User: The target is an ESX-1 secretion-associated protein from Nocardia.

Target sequence: MNTGESTSDDLYDQARGGTFRLDPAVARECATHFLHFADALDPQVEQSHSIQTLSGFGDFDSAHQLRTGFESKAVSLTETLTTLQSTALHLAAACLLAAGLIQHTDETHSRALLSARAGL

Starting minibinder sequence: HLNSIEGMSLEELIAIGEDTIKELNTTISAVRIAQEIEDSDDIAIVEQNIKNADTVIDILEAADIPDNKGKLADSKQKKKDNEDYLAKLKAQ

Here is the predicted structure of the unmutated complex.
Amino acid sequence: MNTGESTSDDLYDQARGGTFRLDPAVARECATHFLHFADALDPQVEQSHSIQTLSGFGDFDSAHQLRTGFESKAVSLTETLTTLQSTALHLAAACLLAAGLIQHTDETHSRALLSARAGL
Amino acid sequence: HLNSIEGMSLEELIAIGEDTIKELNTTISAVRIAQEIEDSDDIAIVEQNIKNADTVIDILEAADIPDNKGKLADSKQKKKDNEDYLAKLKAQ
């Protein structure tokens, strides 16, 4: 399943190159939506971590297989959730860059996130 | 109302997020029950283990997520192991 990573890279590159442009008010609204989406997943990321190492299930061979299966699923869920968060943050940064509200640097992603939260 | 580009990206993220949260909630529910399964020579506990394995099977089947196929098979084996052990205990 595509988590939108390709789209976020494309939009960010277009904003950086000047072909994707937004009015500042629109950019702030868009960035706010993406930031709120990313923030809303924090409880689920925490829940997914809490089930990555499990106890119980008994000692039969089937217990080991079942426990490791659930632990592996939990790791996969954490990876998907955190990828959704980083994709949303990247899209927020693309929106702000497209409006000239932030500038690109090698550290732009981290600074974009701080600027988006402060400017909102 | 969202712009076409922003709206498409946000809608895609929300859809994936909702599916992922459903899978997480299913996993948590199944884990909570499966963790209560405990090896014992007490017939009542083995009977409870069988009931708990059935509940896990029901949770995984109801979610109808293809990725659960391996966990469903393992849960059915866990039930069978406890049923076999129960029969052994009752034969003593």
């Amino acid at each position: 399943m595509n988590t939108g990573e390709s789209t976020s890279d494309d939009l960010y590159d277009q904003a950086r190159g000047g072909t994707f442009r937004l009015d500042p008010a629109v950019a702030r609204e868009c960035a706010t939506h993406f930031l709120h989406f990313a923030d809303a997943l924090d409880p689920q990321v925490e829940q997914s971590h809490s089930i990555q190492t499990l106890s119980g299930f008994g000692d039969f061979d089937s217990a080991h297989q079942l426990r490791t299966g659930f632990e592996s699923k939990a790791v996969s869920l954490t990876e998907t959730l955190t990828t959704l968060q980083s994709t949303a943050l990247h899209l927020a940064a693309a929106c702000l860059l497209a409006a000239g509200l932030i500038q690109h640097t090698d550290e732009t992603h981290s600074r974009a996130l701080l600027s988006a939260r402060a400017g909102l | 109302h969202l712009n076409s580009i922003e709206g498409m990206s946000l809608e895609e993220l929300i859809a994936i997020g909702e599916d992922t949260i459903k899978e997480l909630n299913t996993t948590i529910s199944a884990v909570r029950i499966a963790q209560e399964i405990e090896d014992s020579d007490d017939i009542a506990i083995v009977e409870q283990n069988i009931k708990n394995a059935d509940t896990v099977i029901d949770i995984l089947e109801a979610a109808d997520i293809p990725d659960n196929k391996g966990k469903l098979a393992d849960s059915k084996q866990k039930k069978k192991d406890n049923e076999d052990y129960l029969a052994k205990l009752k034969a003593q």

Every structure and effect discussed here is predicted, not measured.

Binder Glu23 forms a salt bridge with target Lys73, while binder Asp39 touches target Gly58 and hydrogen-bonds to the Asp59 backbone. Does E23F with D39K strengthen or weaken the complex?

Expert: Weakens it greatly, by prediction. Phe23 meets target Lys73 and Leu77 without the salt bridge, Lys39 has no steady partner, and the binder shifts. Either lost polar interaction could be responsible. The parent sequence stays.

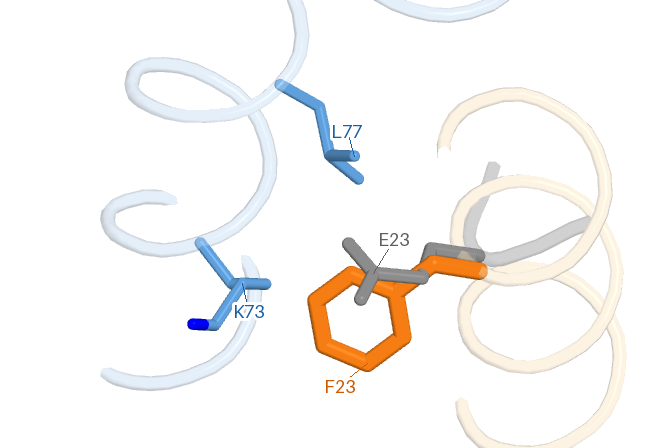
E23F beside target Lys73 and Leu77, with the old side chain gray, the new one orange and target residues blue. Here and below, any dashes link polar atoms that lie close in one sampled model; the text counts only contacts that most of the models share.

User: Binder Leu13 touches target Phe34, Phe37, Thr87 and Ala88, and binder Ile21 touches target Gln44. With L13V and I21V, gain, loss or no real change?

Expert: No real change is predicted. Val13 retains only target Phe37, and Val21 keeps target Gln44, so the extra bulk seems dispensable. Neutral mutants like this are not carried forward.

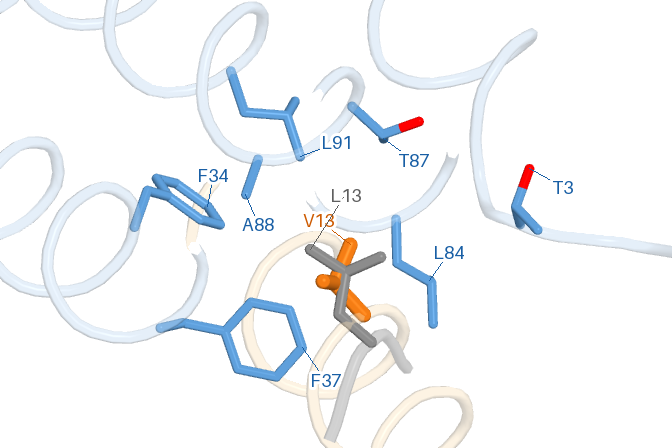
L13V among target Phe34, Phe37, Thr87 and Ala88.

User: What is the effect of D39N alone, at the contact with target Gly58 and Asp59?

Expert: Negative, and strongly so in the prediction. Asn39 has no stable contact, and binder Ile37 loses target Phe57 and Gly58. Asparagine is similar in size, so the carboxylate may hold this loop in place despite the like charge on target Asp59.

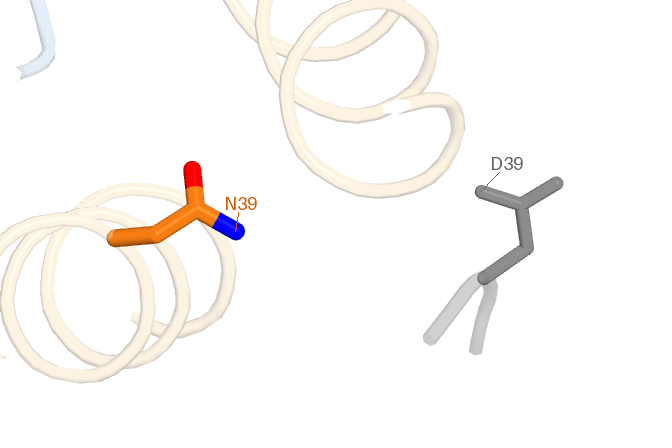
D39N, with the old binder laid onto the new pose and no target residue close enough to draw.

User: How does L13R, replacing the leucine against target Phe34 and Phe37, affect the favourability of binding?

Expert: It is predicted to be about the same. Arg13 touches target Phe37 and Leu91 and hydrogen-bonds to Thr87, perhaps offsetting the lost packing.

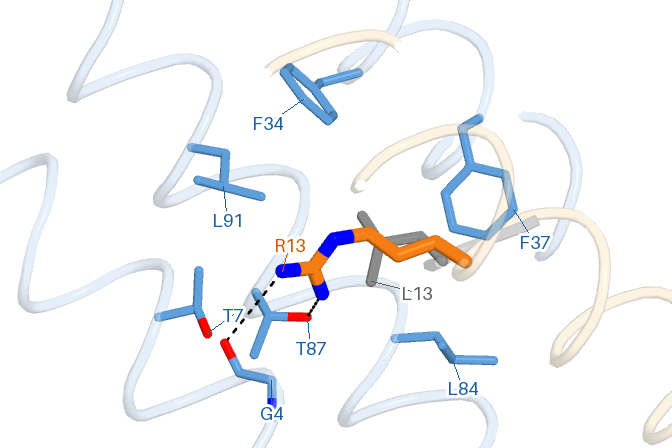
L13R near target Phe37, Thr87 and Leu91.

User: Binder Ser75 only grazes target Leu66. True or false: S75K would boost affinity.

Expert: False; predicted affinity falls sharply. Lys75 rests against target Leu66, but binder Thr27 and Ile37 lose their contacts. The longer side chain may disturb how the binder sits, and it is not kept.

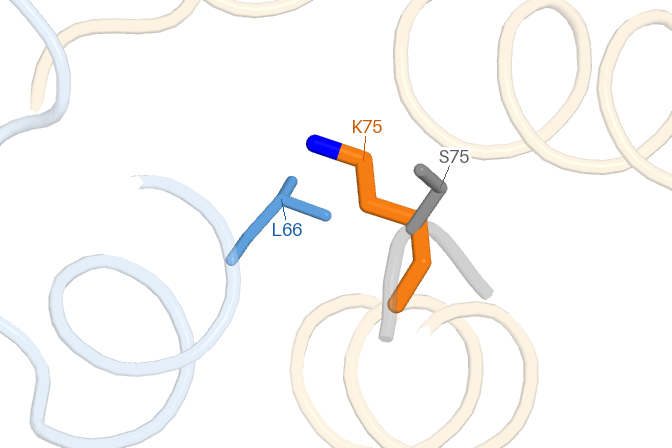
S75K beside target Leu66.

User: Binder Leu10 lies against target His33 and Phe34. Does L10W strengthen or weaken the complex?

Expert: Neither, as modelled. Trp10 keeps both partners and reaches target Phe37, but more aromatic surface here apparently adds little.

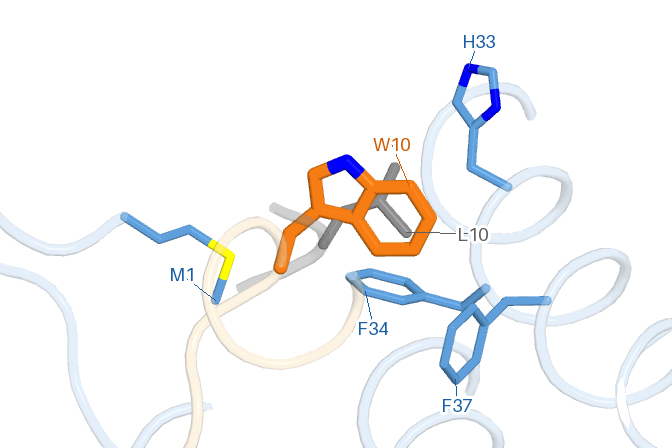
L10W with target His33, Phe34 and Phe37.

User: Binder Ile14 touches target Phe37. Say we introduce I14W: gain, loss or no real change?

Expert: No real change in computed binding. Trp14 still contacts only target Phe37, so the larger ring probably goes mostly unused.

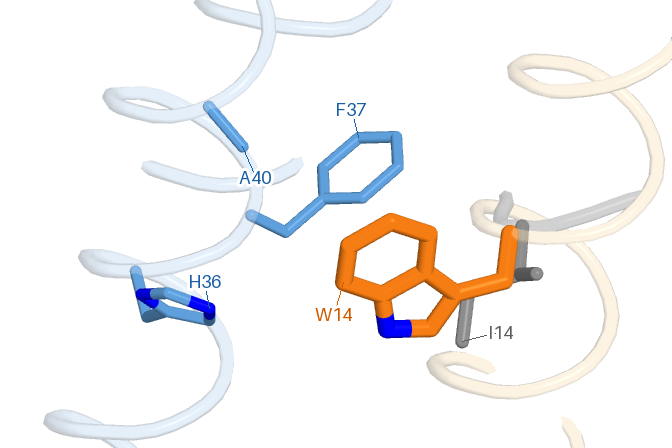
I14W near target His36, Phe37 and Ala40.

User: Binder Val31 sits against target Leu54 and Phe70. What is the effect of V31I?

Expert: Neutral, by prediction. Ile31 adds target Ile51 while binder Thr27 loses it, plausibly an even trade.

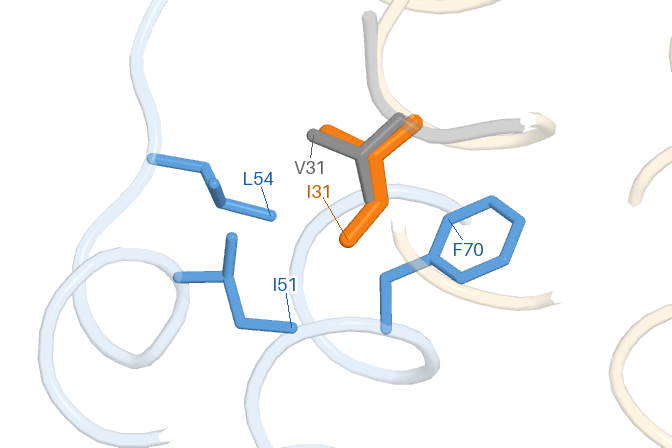
V31I among target Ile51, Leu54 and Phe70.

User: How is the favourability of binding affected by I14Y with D39H, changing the contacts with target Phe37 and with Gly58 and Asp59, respectively?

Expert: It is predicted to drop steeply. Tyr14 keeps target Phe37, but His39 and binder Ile37 disengage. Given D39N, losing the aspartate is the likelier cause, although this pair does not isolate it.

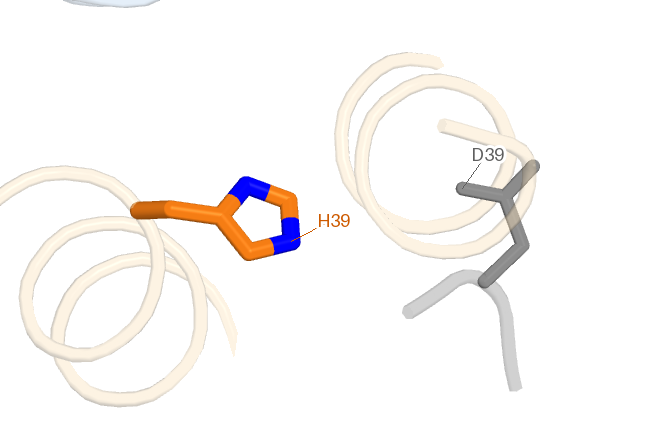
D39H, with the old binder overlaid on the new pose and no target residue within drawing range.

User: True or false: L13D, replacing the leucine that touches target Phe34, Phe37, Thr87 and Ala88, would boost affinity.

Expert: False; expected affinity stays level. Asp13 contacts target Phe37 and Leu84. A position accepting valine and either charge probably contributes little.

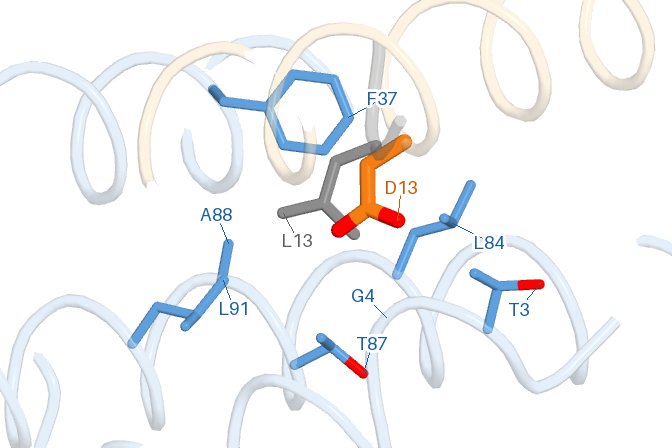
L13D near target Phe37, Leu84 and Thr87.

User: Binder Thr20 touches target Thr80 and Leu81, while binder Gln35 touches target Phe57 and hydrogen-bonds to the Ser55 backbone. Does T20R with Q35L strengthen or weaken the complex?

Expert: Weakens it severely in the prediction, leaving no reliable bound arrangement from which to read contacts. Arginine may crowd the target helices, and leucine's side chain cannot hydrogen-bond, but their effects cannot be separated.

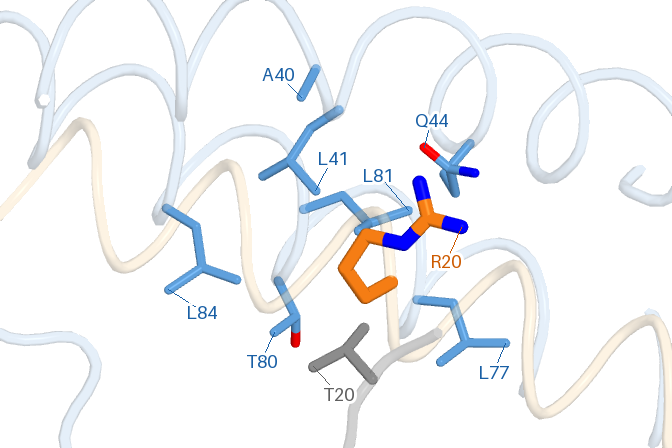
T20R laid onto the earlier design's pose, near target Leu41, Thr80, Leu81 and Leu84.

User: Binder Asp67 forms a salt bridge with target Lys73. With D67S, gain, loss or no real change?

Expert: A predicted gain, and this mutant replaces the start as the parent sequence. Ser67 hydrogen-bonds to target Lys73, while binder Ile28 loses target Ile51 and binder Ile37 loses target Phe57 and Gly58. These contacts do not explain the improvement.

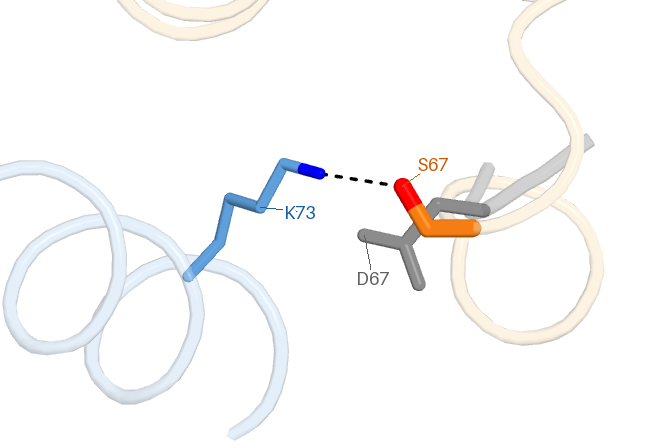
D67S beside target Lys73.

User: Binder Glu23 pairs with target Lys73, and binder Lys78 now touches only target Ala63. What is the effect of E23D with K78L?

Expert: Positive, as computed, so both join the parent sequence. Asp23 keeps the salt bridge and adds target Leu77, Leu78 touches target Phe60 and Ala63, and binder Ile37 regains target Phe57. The shorter acid, the added hydrophobic packing or both could be helping.

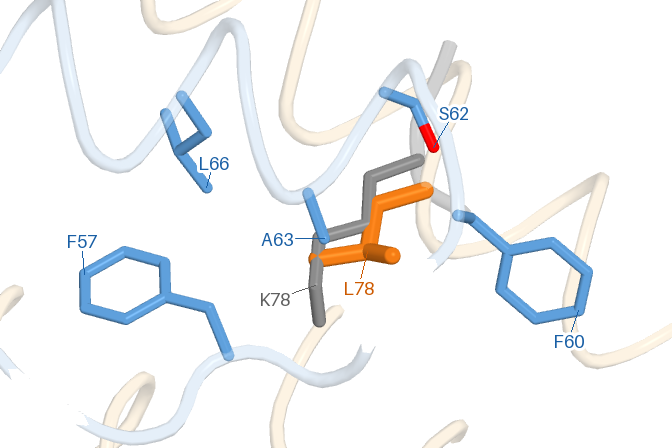
K78L among target Phe57, Phe60, Ala63 and Leu66.

User: Binder Gly17 and Asn82 scarcely reach target Leu84 and Phe60, respectively. How does G17A with N82M affect the favourability of binding?

Expert: It is essentially unaffected in the model. Ala17 meets target Phe37 and Met82 settles against target Phe60, but both rings already have partners, which may limit the benefit.

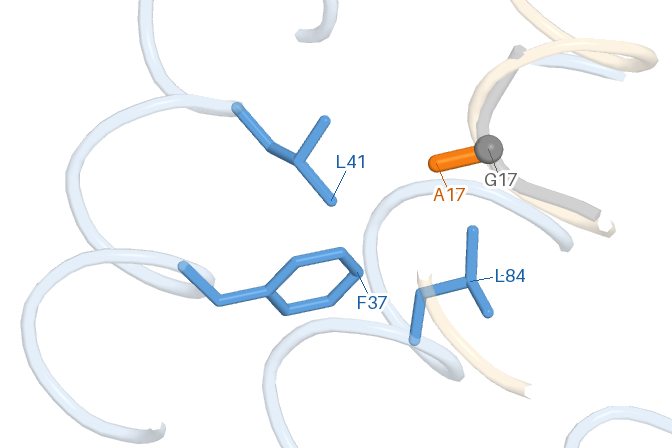
G17A near target Phe37, Leu41 and Leu84.

User: Binder Glu6 touches target Cys30 and Phe34 and hydrogen-bonds to His33. True or false: E6A would boost affinity.

Expert: False; predicted affinity holds steady. Ala6 keeps the packing without the hydrogen bond, suggesting that the bond is expendable.

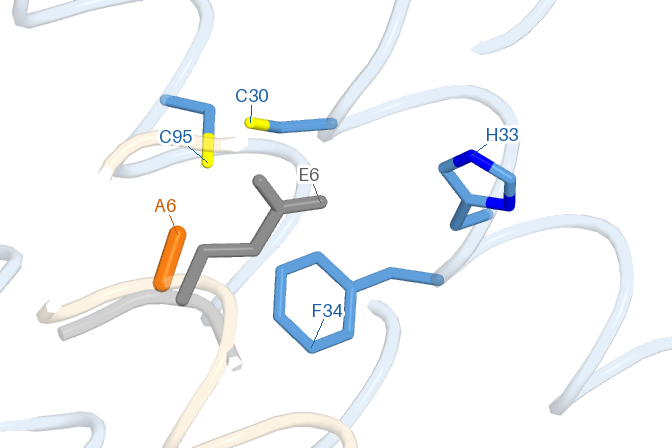
E6A with target Cys30, His33 and Phe34.

User: Binder Thr27 touches target Ile51, Phe70 and Lys73, and binder Lys71 touches target Leu66, Gly69, Phe70 and Lys73. Does T27N with K71L strengthen or weaken the complex?

Expert: Neither, by prediction. Leu71 removes a like charge near target Lys73 but loses Leu66, and Asn27 loses target Ile51. Reduced repulsion and lost packing may cancel.

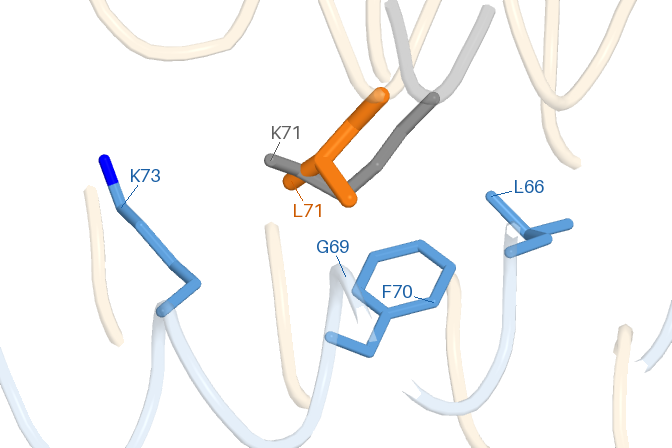
K71L beside target Leu66, Gly69, Phe70 and Lys73.

User: Binder Leu2 contacts target Leu22, and binder Ile65 just brushes target Lys73. Say we introduce L2Y and I65Y: gain, loss or no real change?

Expert: No real change is expected. Tyr2 adds target Val26, while Tyr65 remains marginal. Both may be too peripheral to matter much.

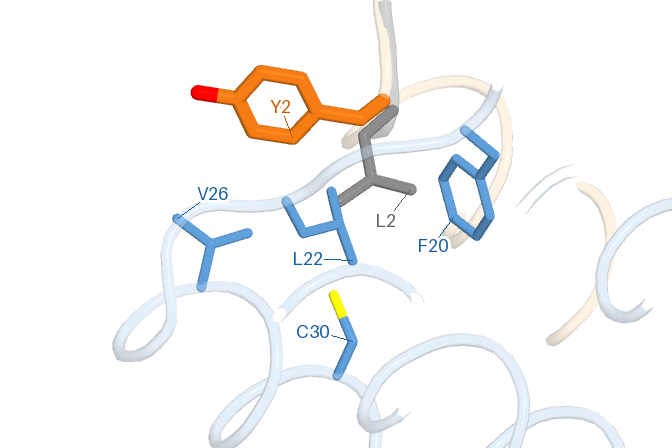
L2Y near target Phe20, Leu22, Val26 and Cys30.

User: Which design ranks best overall?

Expert: The one carrying E23D, D67S and K78L, predicted to bind far better than the start: HLNSIEGMSLEELIAIGEDTIKDLNTTISAVRIAQEIEDSDDIAIVEQNIKNADTVIDILEAADIPSNKGKLADSKQLKKDNEDYLAKLKAQ

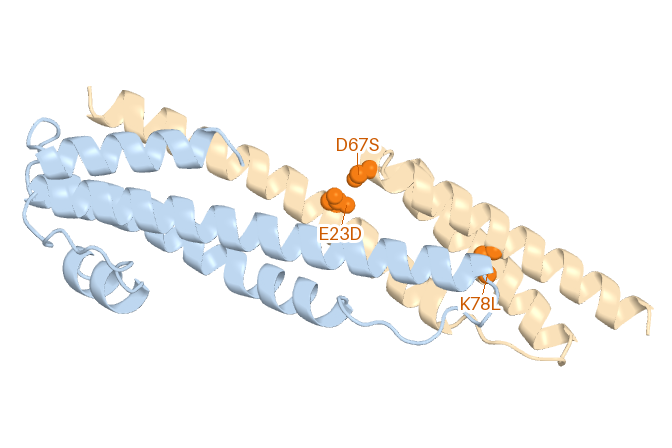
The final complex, with the target pale blue, the binder pale orange and the side chains changed by E23D, D67S and K78L as orange spheres.

User: What does this target want from a binder?

Expert: The predictions favor binder Asp39 against target Gly58 and Asp59, since every mutant replacing it fares far worse. Around target Lys73, they favor serine over aspartate at binder position 67. They also favor a short acid at binder position 23 together with leucine at 78, beside target Phe60, though that evidence covers only the pair.

They argue for keeping the binder's small Ser75 rather than lysine, and against combining T20R with Q35L. Binder Leu24, Ala30, Val31 and Ala34 provide nonpolar packing in the model, but only Val31 is varied. Binder positions 6, 10, 13 and 14 tolerate substitution, and extra bulk near target Phe34 and Phe37 brings no predicted gain.